A tyrosine flanked by aliphatic side chains and arginines marks the helical side of this site on a bacterial M67 family metallopeptidase. The binder is a nanobody, and both chains are numbered sequentially, without an antibody scheme. All structures and outcomes here are computed from models of the interface, not measured.

Target: MKVRISRGILEQIMSEAAADGNEVCGLLLGEGRRIRAIRPAANVAADPARHFELDPAVLIAAYRAARGGGARIIGHYHSHPGGVAVPSATDAACAMADGSLWLIVGGGAARLWVATGEDENARFVEALLDIL

Starting nanobody: QVQLQESGGGLVQPGGSLRLSCAASGSISGIFMMGWYRQAPGKQREQVATIFLDGDADYADSVKGRFTISRDNAKNTVYLQMNSLKPEDTAVYYCNALTLGRRFHMKESWGQGTQVTVSS

Co-folded model of the target and the binder:
């Protein structure tokens, strides 16, 4: 599976992650297999160096915009400071088998994962980033 | 889990009014939006009105100026005041709620629906 993303969007995500010792996060917006925009969000987790919790205000605002005809939420991104671009045990425990995109940044790399499977027994399948 | 119970539907003449109520119970602390959808026979379910925790409301164009959504946060209940009803408003009206899940997930809950019939 290939998912398209512009170089500019990918560079923005990588730059945000590199500049922060905490996990960064945000929403991926677009359609199907095309990431058209991102919505950066504050990480409001109690321990943001090790975990992320996407600011609910950003999530609610993006949902409002999508219902009003704006860009659809197709997934999220987050970083693993000092780690690798692979879903962690915590990521796996929080995943829903909803086909959403997980763009994970770590170790100087960005890798894309699709949450698939059955409900709370989600598993990750890697997808190719097709940089435009 | 969120349970939604609608009430207030019925039969009314054109130009009349009805007030729908939807009471939420269960795991309600994460609800950030509630609203009303409707489905007429042979048609797809459509949004009628939604209201967010901050009181901001959205309406379908076909009901603007005639319908008003409101929320009683103490009772976890939303209301739909329907005025100047038309035969085109005949439908099953469904209550809907969105709840924040973990990290970035959202969950959607639906009531069983209440019939509104506008006819002479």

At the outset, CDR1 and CDR2 face the target helix bearing Ile60, Tyr63, Arg64 and Arg67. CDR3 reaches across to the target's Phe52–Leu54 loop, the strands carrying His76 and Trp102, and the helix around Asp91.

The first mutant, p.Phe104Tyr in CDR3, is predicted to be tolerated without gain, so the starting design remains the incumbent. The ring still lies against target Leu54, His76 and Trp102 and adds hydrogen bonds to Ser100 and Trp102, which may only repay the cost of desolvating the hydroxyl.

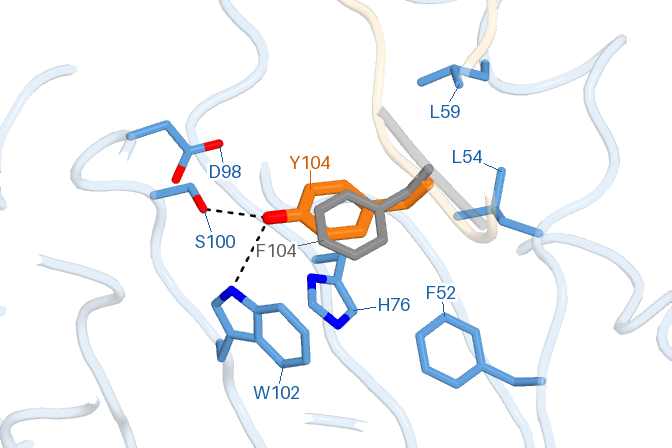
p.Phe104Tyr near target Leu54, His76, Ser100 and Trp102, with the old side chain gray, the new one orange and target residues blue. Each close-up shows one of several predicted models, with close polar atoms joined by dashes; a bond that most other predictions lack is treated as absent in the text.

The CDR3 edit p.Thr99Ser is computed to be favorable and is kept. Neither residue makes a lasting contact with the target, so the contacts do not explain why removing a methyl group helps.

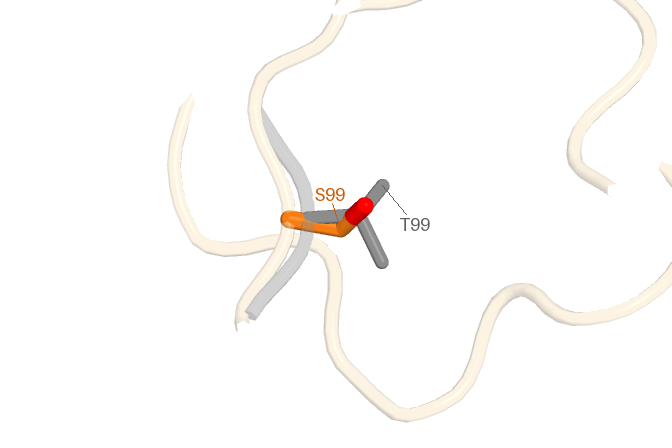
p.Thr99Ser, with no target residue near enough to draw.

Combining p.Arg102Gln and p.Arg103Ser gives a poorer predicted binder. Position 102 only grazes the target either way. Arg103, however, forms a salt bridge with target Asp91, rests against Phe52 and Cys94, and hydrogen-bonds along the Phe52–Leu54 loop and to the Thr90 backbone. Serine retains only glancing contacts, probably the larger loss.

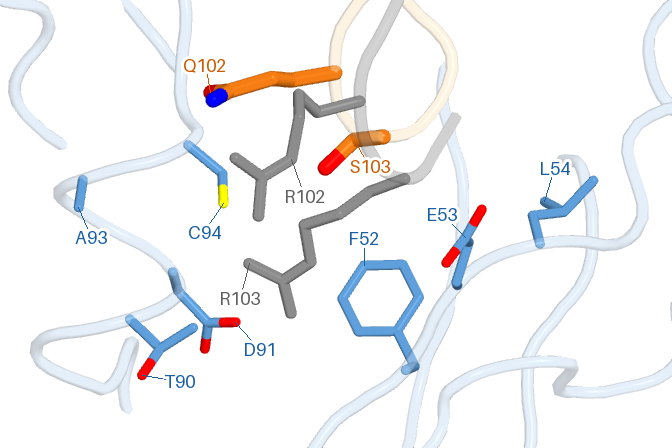
p.Arg102Gln and p.Arg103Ser beside target Phe52, Glu53, Asp91 and Cys94.

For p.Phe52Glu, p.Leu98Ile and p.His105Lys together, the predicted effect is negative. Binder residue 52 trades packing against target Ile60 and Arg64 for a salt bridge to Arg64, while binder Asp54 and Asp56 lose theirs. Lys105 pairs with target Asp98 but leaves Cys94 and Met96, and Ile98 stays on target Tyr63. The new ion pairs apparently do not cover the losses.

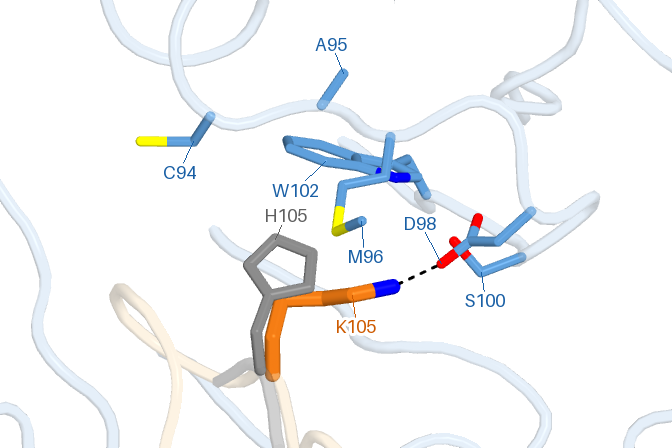
p.His105Lys near target Cys94, Met96 and Asp98.

The mutant with p.Phe104Trp and p.Met106Arg is predicted to bind better and becomes the incumbent. The indole keeps target Leu54 and His76, exchanges Trp102 for Phe52, Gly75 and Ser100, and hydrogen-bonds to His76. Arg106 gives up methionine's contact with target Leu59 but stays against Tyr63, adding a hydrogen bond. Fuller packing on the strands is a plausible cause, though neither edit is isolated.

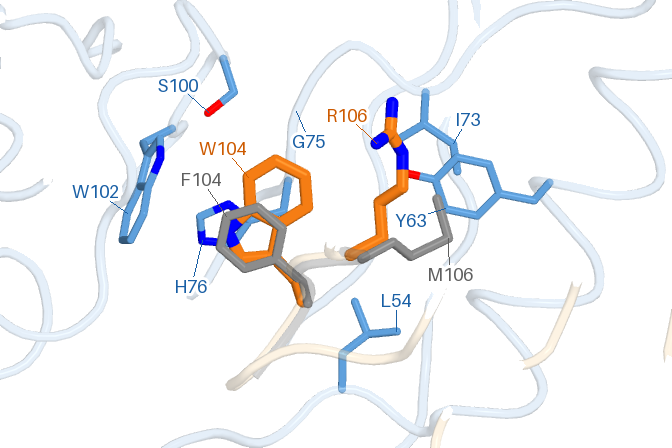
p.Phe104Trp and p.Met106Arg with target Leu54, Tyr63, Gly75, His76 and Ser100.

With p.Arg106Ser, the predicted effect is neutral, and arginine stays. Serine also touches and hydrogen-bonds to target Tyr63, and binder Leu98 regains contact with that ring. Neither length nor charge seems necessary here, which hints that Trp104 drives the preceding gain.

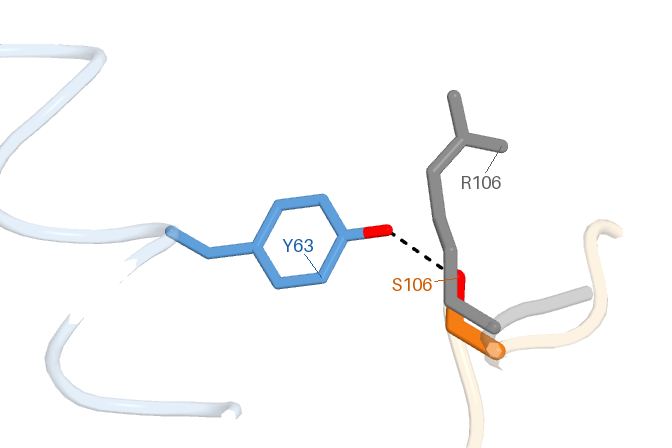
p.Arg106Ser beside target Tyr63.

The set p.Phe32Tyr, p.Asp54Arg and p.Arg106Asn is computed to be strongly unfavorable. Tyr32 in CDR1 holds target Ile60 but loses Tyr63, and Asn106 lacks the hydrogen bond to that tyrosine. Binder position 54 loses its salt bridge to target Arg64, although binder Asp58 picks one up. A positive charge facing an arginine-bearing helix is a likely contributor.

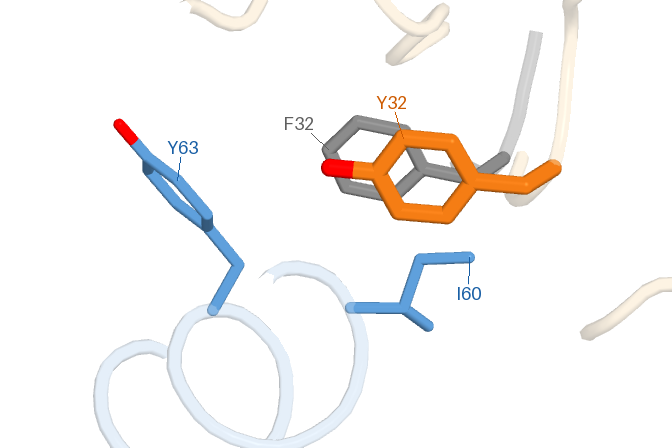
p.Phe32Tyr with target Ile60 and Tyr63.

A mutant carrying p.Arg103Gly and p.Arg106Gly is predicted to bind worse. The glycines make only main-chain hydrogen bonds, to target Leu54 and Tyr63 respectively. Since position 106 accepts a small residue, the likelier cost is losing the hold of Arg103 on target Asp91, Phe52 and Cys94.

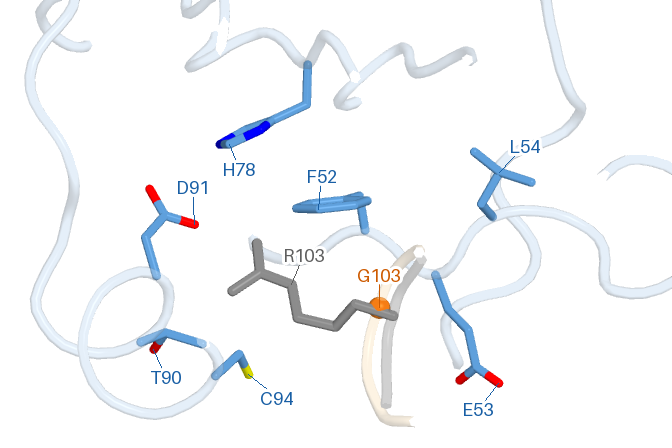
p.Arg103Gly among target Phe52, Leu54, Asp91 and Cys94.

Together, p.Phe52Asp and p.His105Trp are predicted to be severely damaging. Trp105 keeps the hydrogen bond to the target's Cys94 backbone and spreads from Met96 onto Ala95, Asp98 and Trp102. Binder Asp52 forms salt bridges with target Arg64 and Arg67 but surrenders the ring's packing on them and on Ile60. As with glutamate, charge may be a poor substitute for a ring, though the bulk at 105 could also cost something.

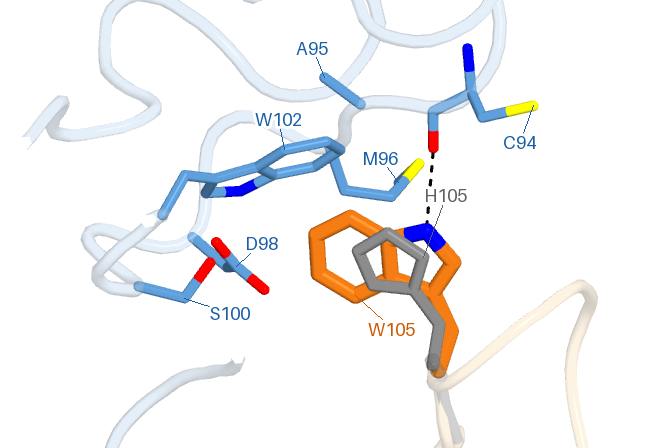
p.His105Trp against target Cys94, Ala95, Met96, Asp98 and Trp102.

The pair p.Thr50Val and p.Arg106Lys is computed to be unfavorable. Valine matches threonine's shape but lacks the hydroxyl to hydrogen-bond with target Arg67. Lysine lies against target Tyr63 without bonding to it. Either missing hydrogen bond could be responsible.

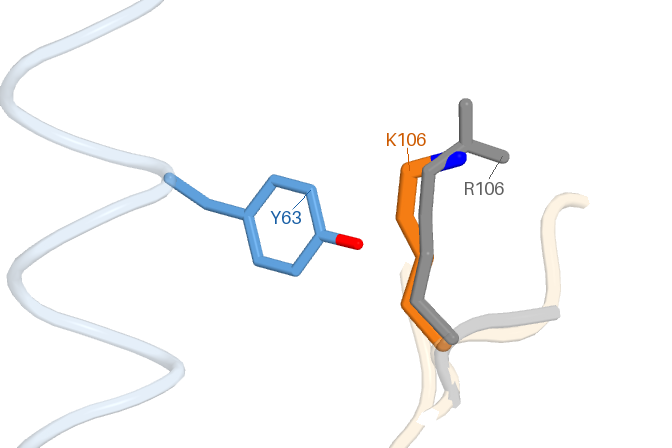
p.Arg106Lys next to target Tyr63.

Introducing p.Phe32Leu, p.Phe52Leu and p.Arg103Ile yields a far poorer predicted binder. The nanobody cannot be placed reliably, so there are no new contacts to interpret. Removing the rings against target Ile60 along with the charge facing Asp91 plausibly undermines both ends of the interface.

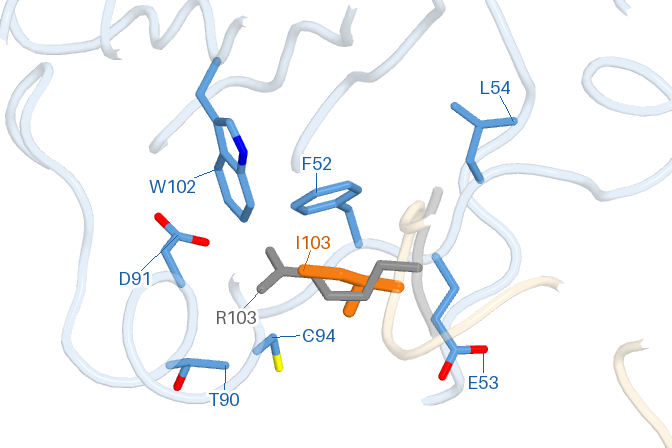
p.Arg103Ile with target Phe52, Asp91 and Cys94.

On its own, p.Phe52Tyr is predicted to be advantageous and is carried forward. The ring stays on target Arg64 but leaves Ile60 and Arg67. Binder Met33 settles against target Tyr63 and Arg64, while binder Arg106 loses its hydrogen bond to Tyr63. This mixed exchange offers no clear explanation for the gain.

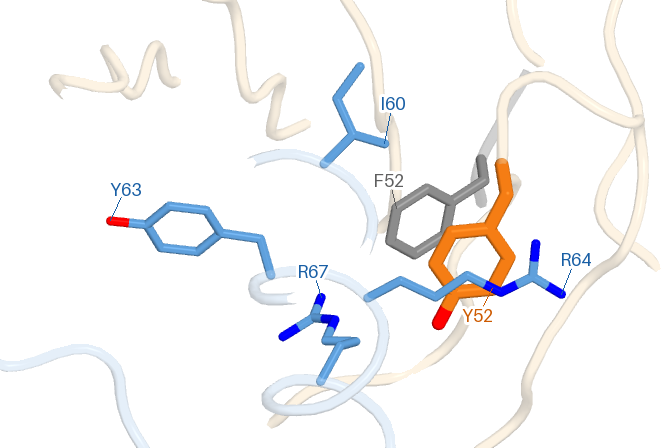
p.Phe52Tyr facing target Ile60, Tyr63, Arg64 and Arg67.

The predicted effect of p.Thr50Trp in CDR2 is strongly negative. The hydrogen bond to target Arg67 gives way to simple packing, and binder Met33 loses target Tyr63 and Arg64. The indole probably crowds this part of the interface and, like valine, supplies no hydroxyl.

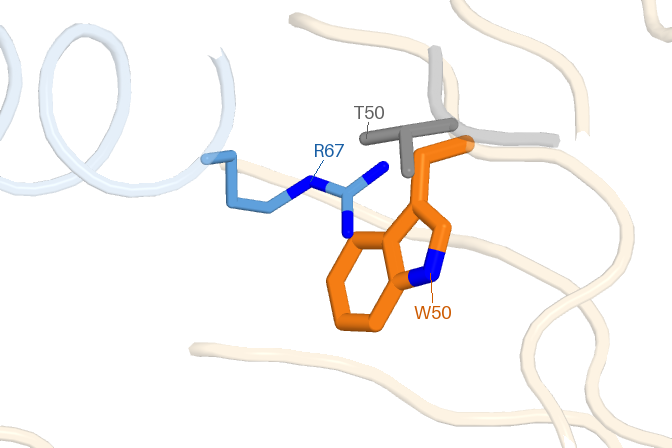
p.Thr50Trp beside target Arg67.

With p.Leu100Lys in CDR3, the nanobody is predicted to bind worse. Leucine covers target Pro56 and Ile60, whereas lysine runs along Pro56 and Leu59 and forms a salt bridge with Glu53. This nonpolar patch seems to prefer a branched hydrocarbon, even with an ion pair on offer.

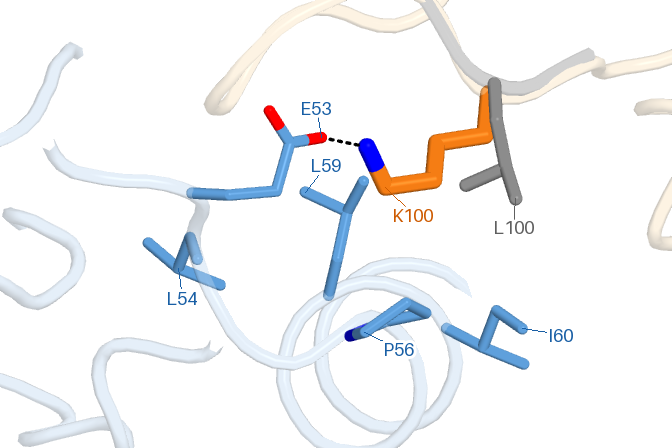
p.Leu100Lys near target Glu53, Pro56, Leu59 and Ile60.

The edits p.Asp56Asn, p.Gly101Leu and p.His105Asn make a better predicted binder, and all are kept. Asn56 rests against target Arg64 without the former salt bridge, and Leu101, like glycine, merely brushes target Glu53. Asn105 retains target Met96, lets go of Ala95 and Trp102, and restores a hydrogen bond to the Cys94 backbone. Elsewhere, binder Tyr52 reaches target Ile60, and framework Gln47 replaces Tyr37 in bonding to target Arg67. No single edit can be credited.

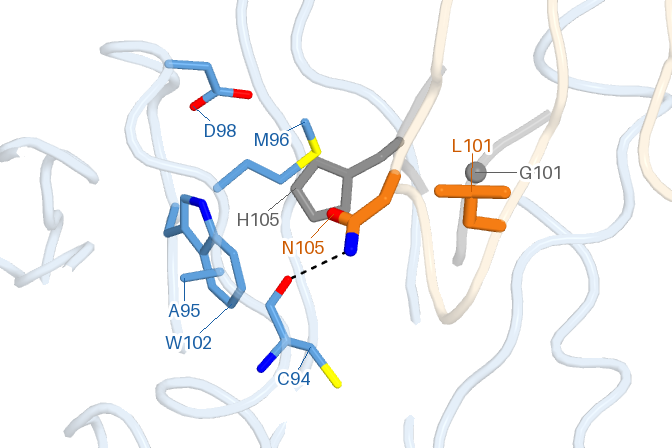
p.His105Asn and p.Gly101Leu with target Cys94, Ala95, Met96 and Trp102.

Pairing p.Tyr52Trp with p.Arg103Tyr is computed to be highly unfavorable. Binder Trp52 keeps target Arg64 but shifts from Ile60 to Arg67. Tyr103 still lies against target Phe52 and Cys94, yet loses the Asp91 salt bridge and the main-chain hydrogen bonds to Glu53 and Leu54. Packing alone may be insufficient at 103, although the larger ring at 52 may share the blame.

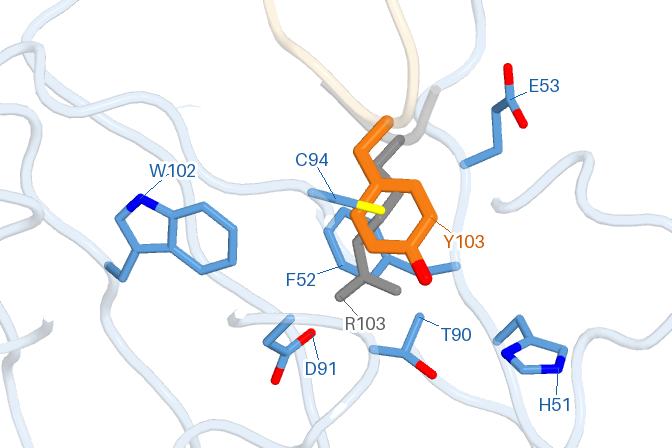
p.Arg103Tyr among target Phe52, Thr90, Asp91 and Cys94.

The best design overall carries p.Phe52Tyr, p.Asp56Asn, p.Thr99Ser, p.Gly101Leu, p.Phe104Trp, p.His105Asn and p.Met106Arg. It is predicted to bind far better than the start, with a confidently modelled interface.

Final nanobody: QVQLQESGGGLVQPGGSLRLSCAASGSISGIFMMGWYRQAPGKQREQVATIYLDGNADYADSVKGRFTISRDNAKNTVYLQMNSLKPEDTAVYYCNALSLLRRWNRKESWGQGTQVTVSS

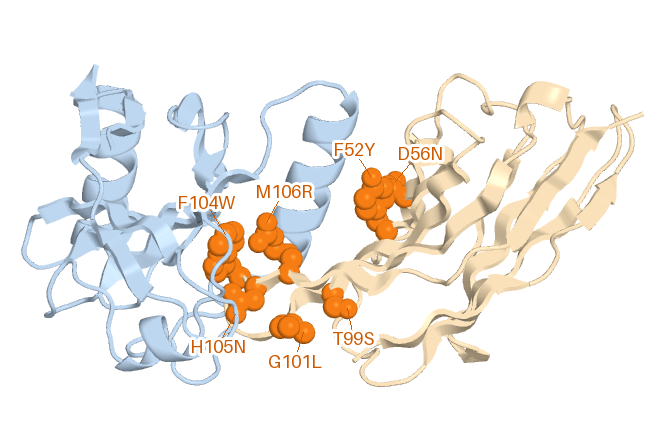
The final complex, with the target pale blue, the binder pale orange and side chains that differ from the start as orange spheres.

In CDR3, the predictions favor arginine at 103 to link target Asp91 with the Phe52–Leu54 loop, tryptophan at 104 against target His76, and leucine at 100 over the target's Pro56 patch. Asparagine at 105 suits the target's Cys94 backbone. Binder position 106 accepts either arginine or serine beside target Tyr63, and serine is preferred to threonine at 99.

Along the target helix, they favor binder Phe32 on Tyr63, a tyrosine at binder position 52 over Ile60 and Arg64, and a small hydroxyl residue at binder position 50 for Arg67, with binder Asp58 countering the arginines. They argue against bulk at 50 and lysine at 100 and, on the weaker evidence of combined edits, against an acid at 52, a positive charge at 54 or replacing Arg103. Mutants that gain a salt bridge by giving up existing packing are repeatedly predicted to bind worse.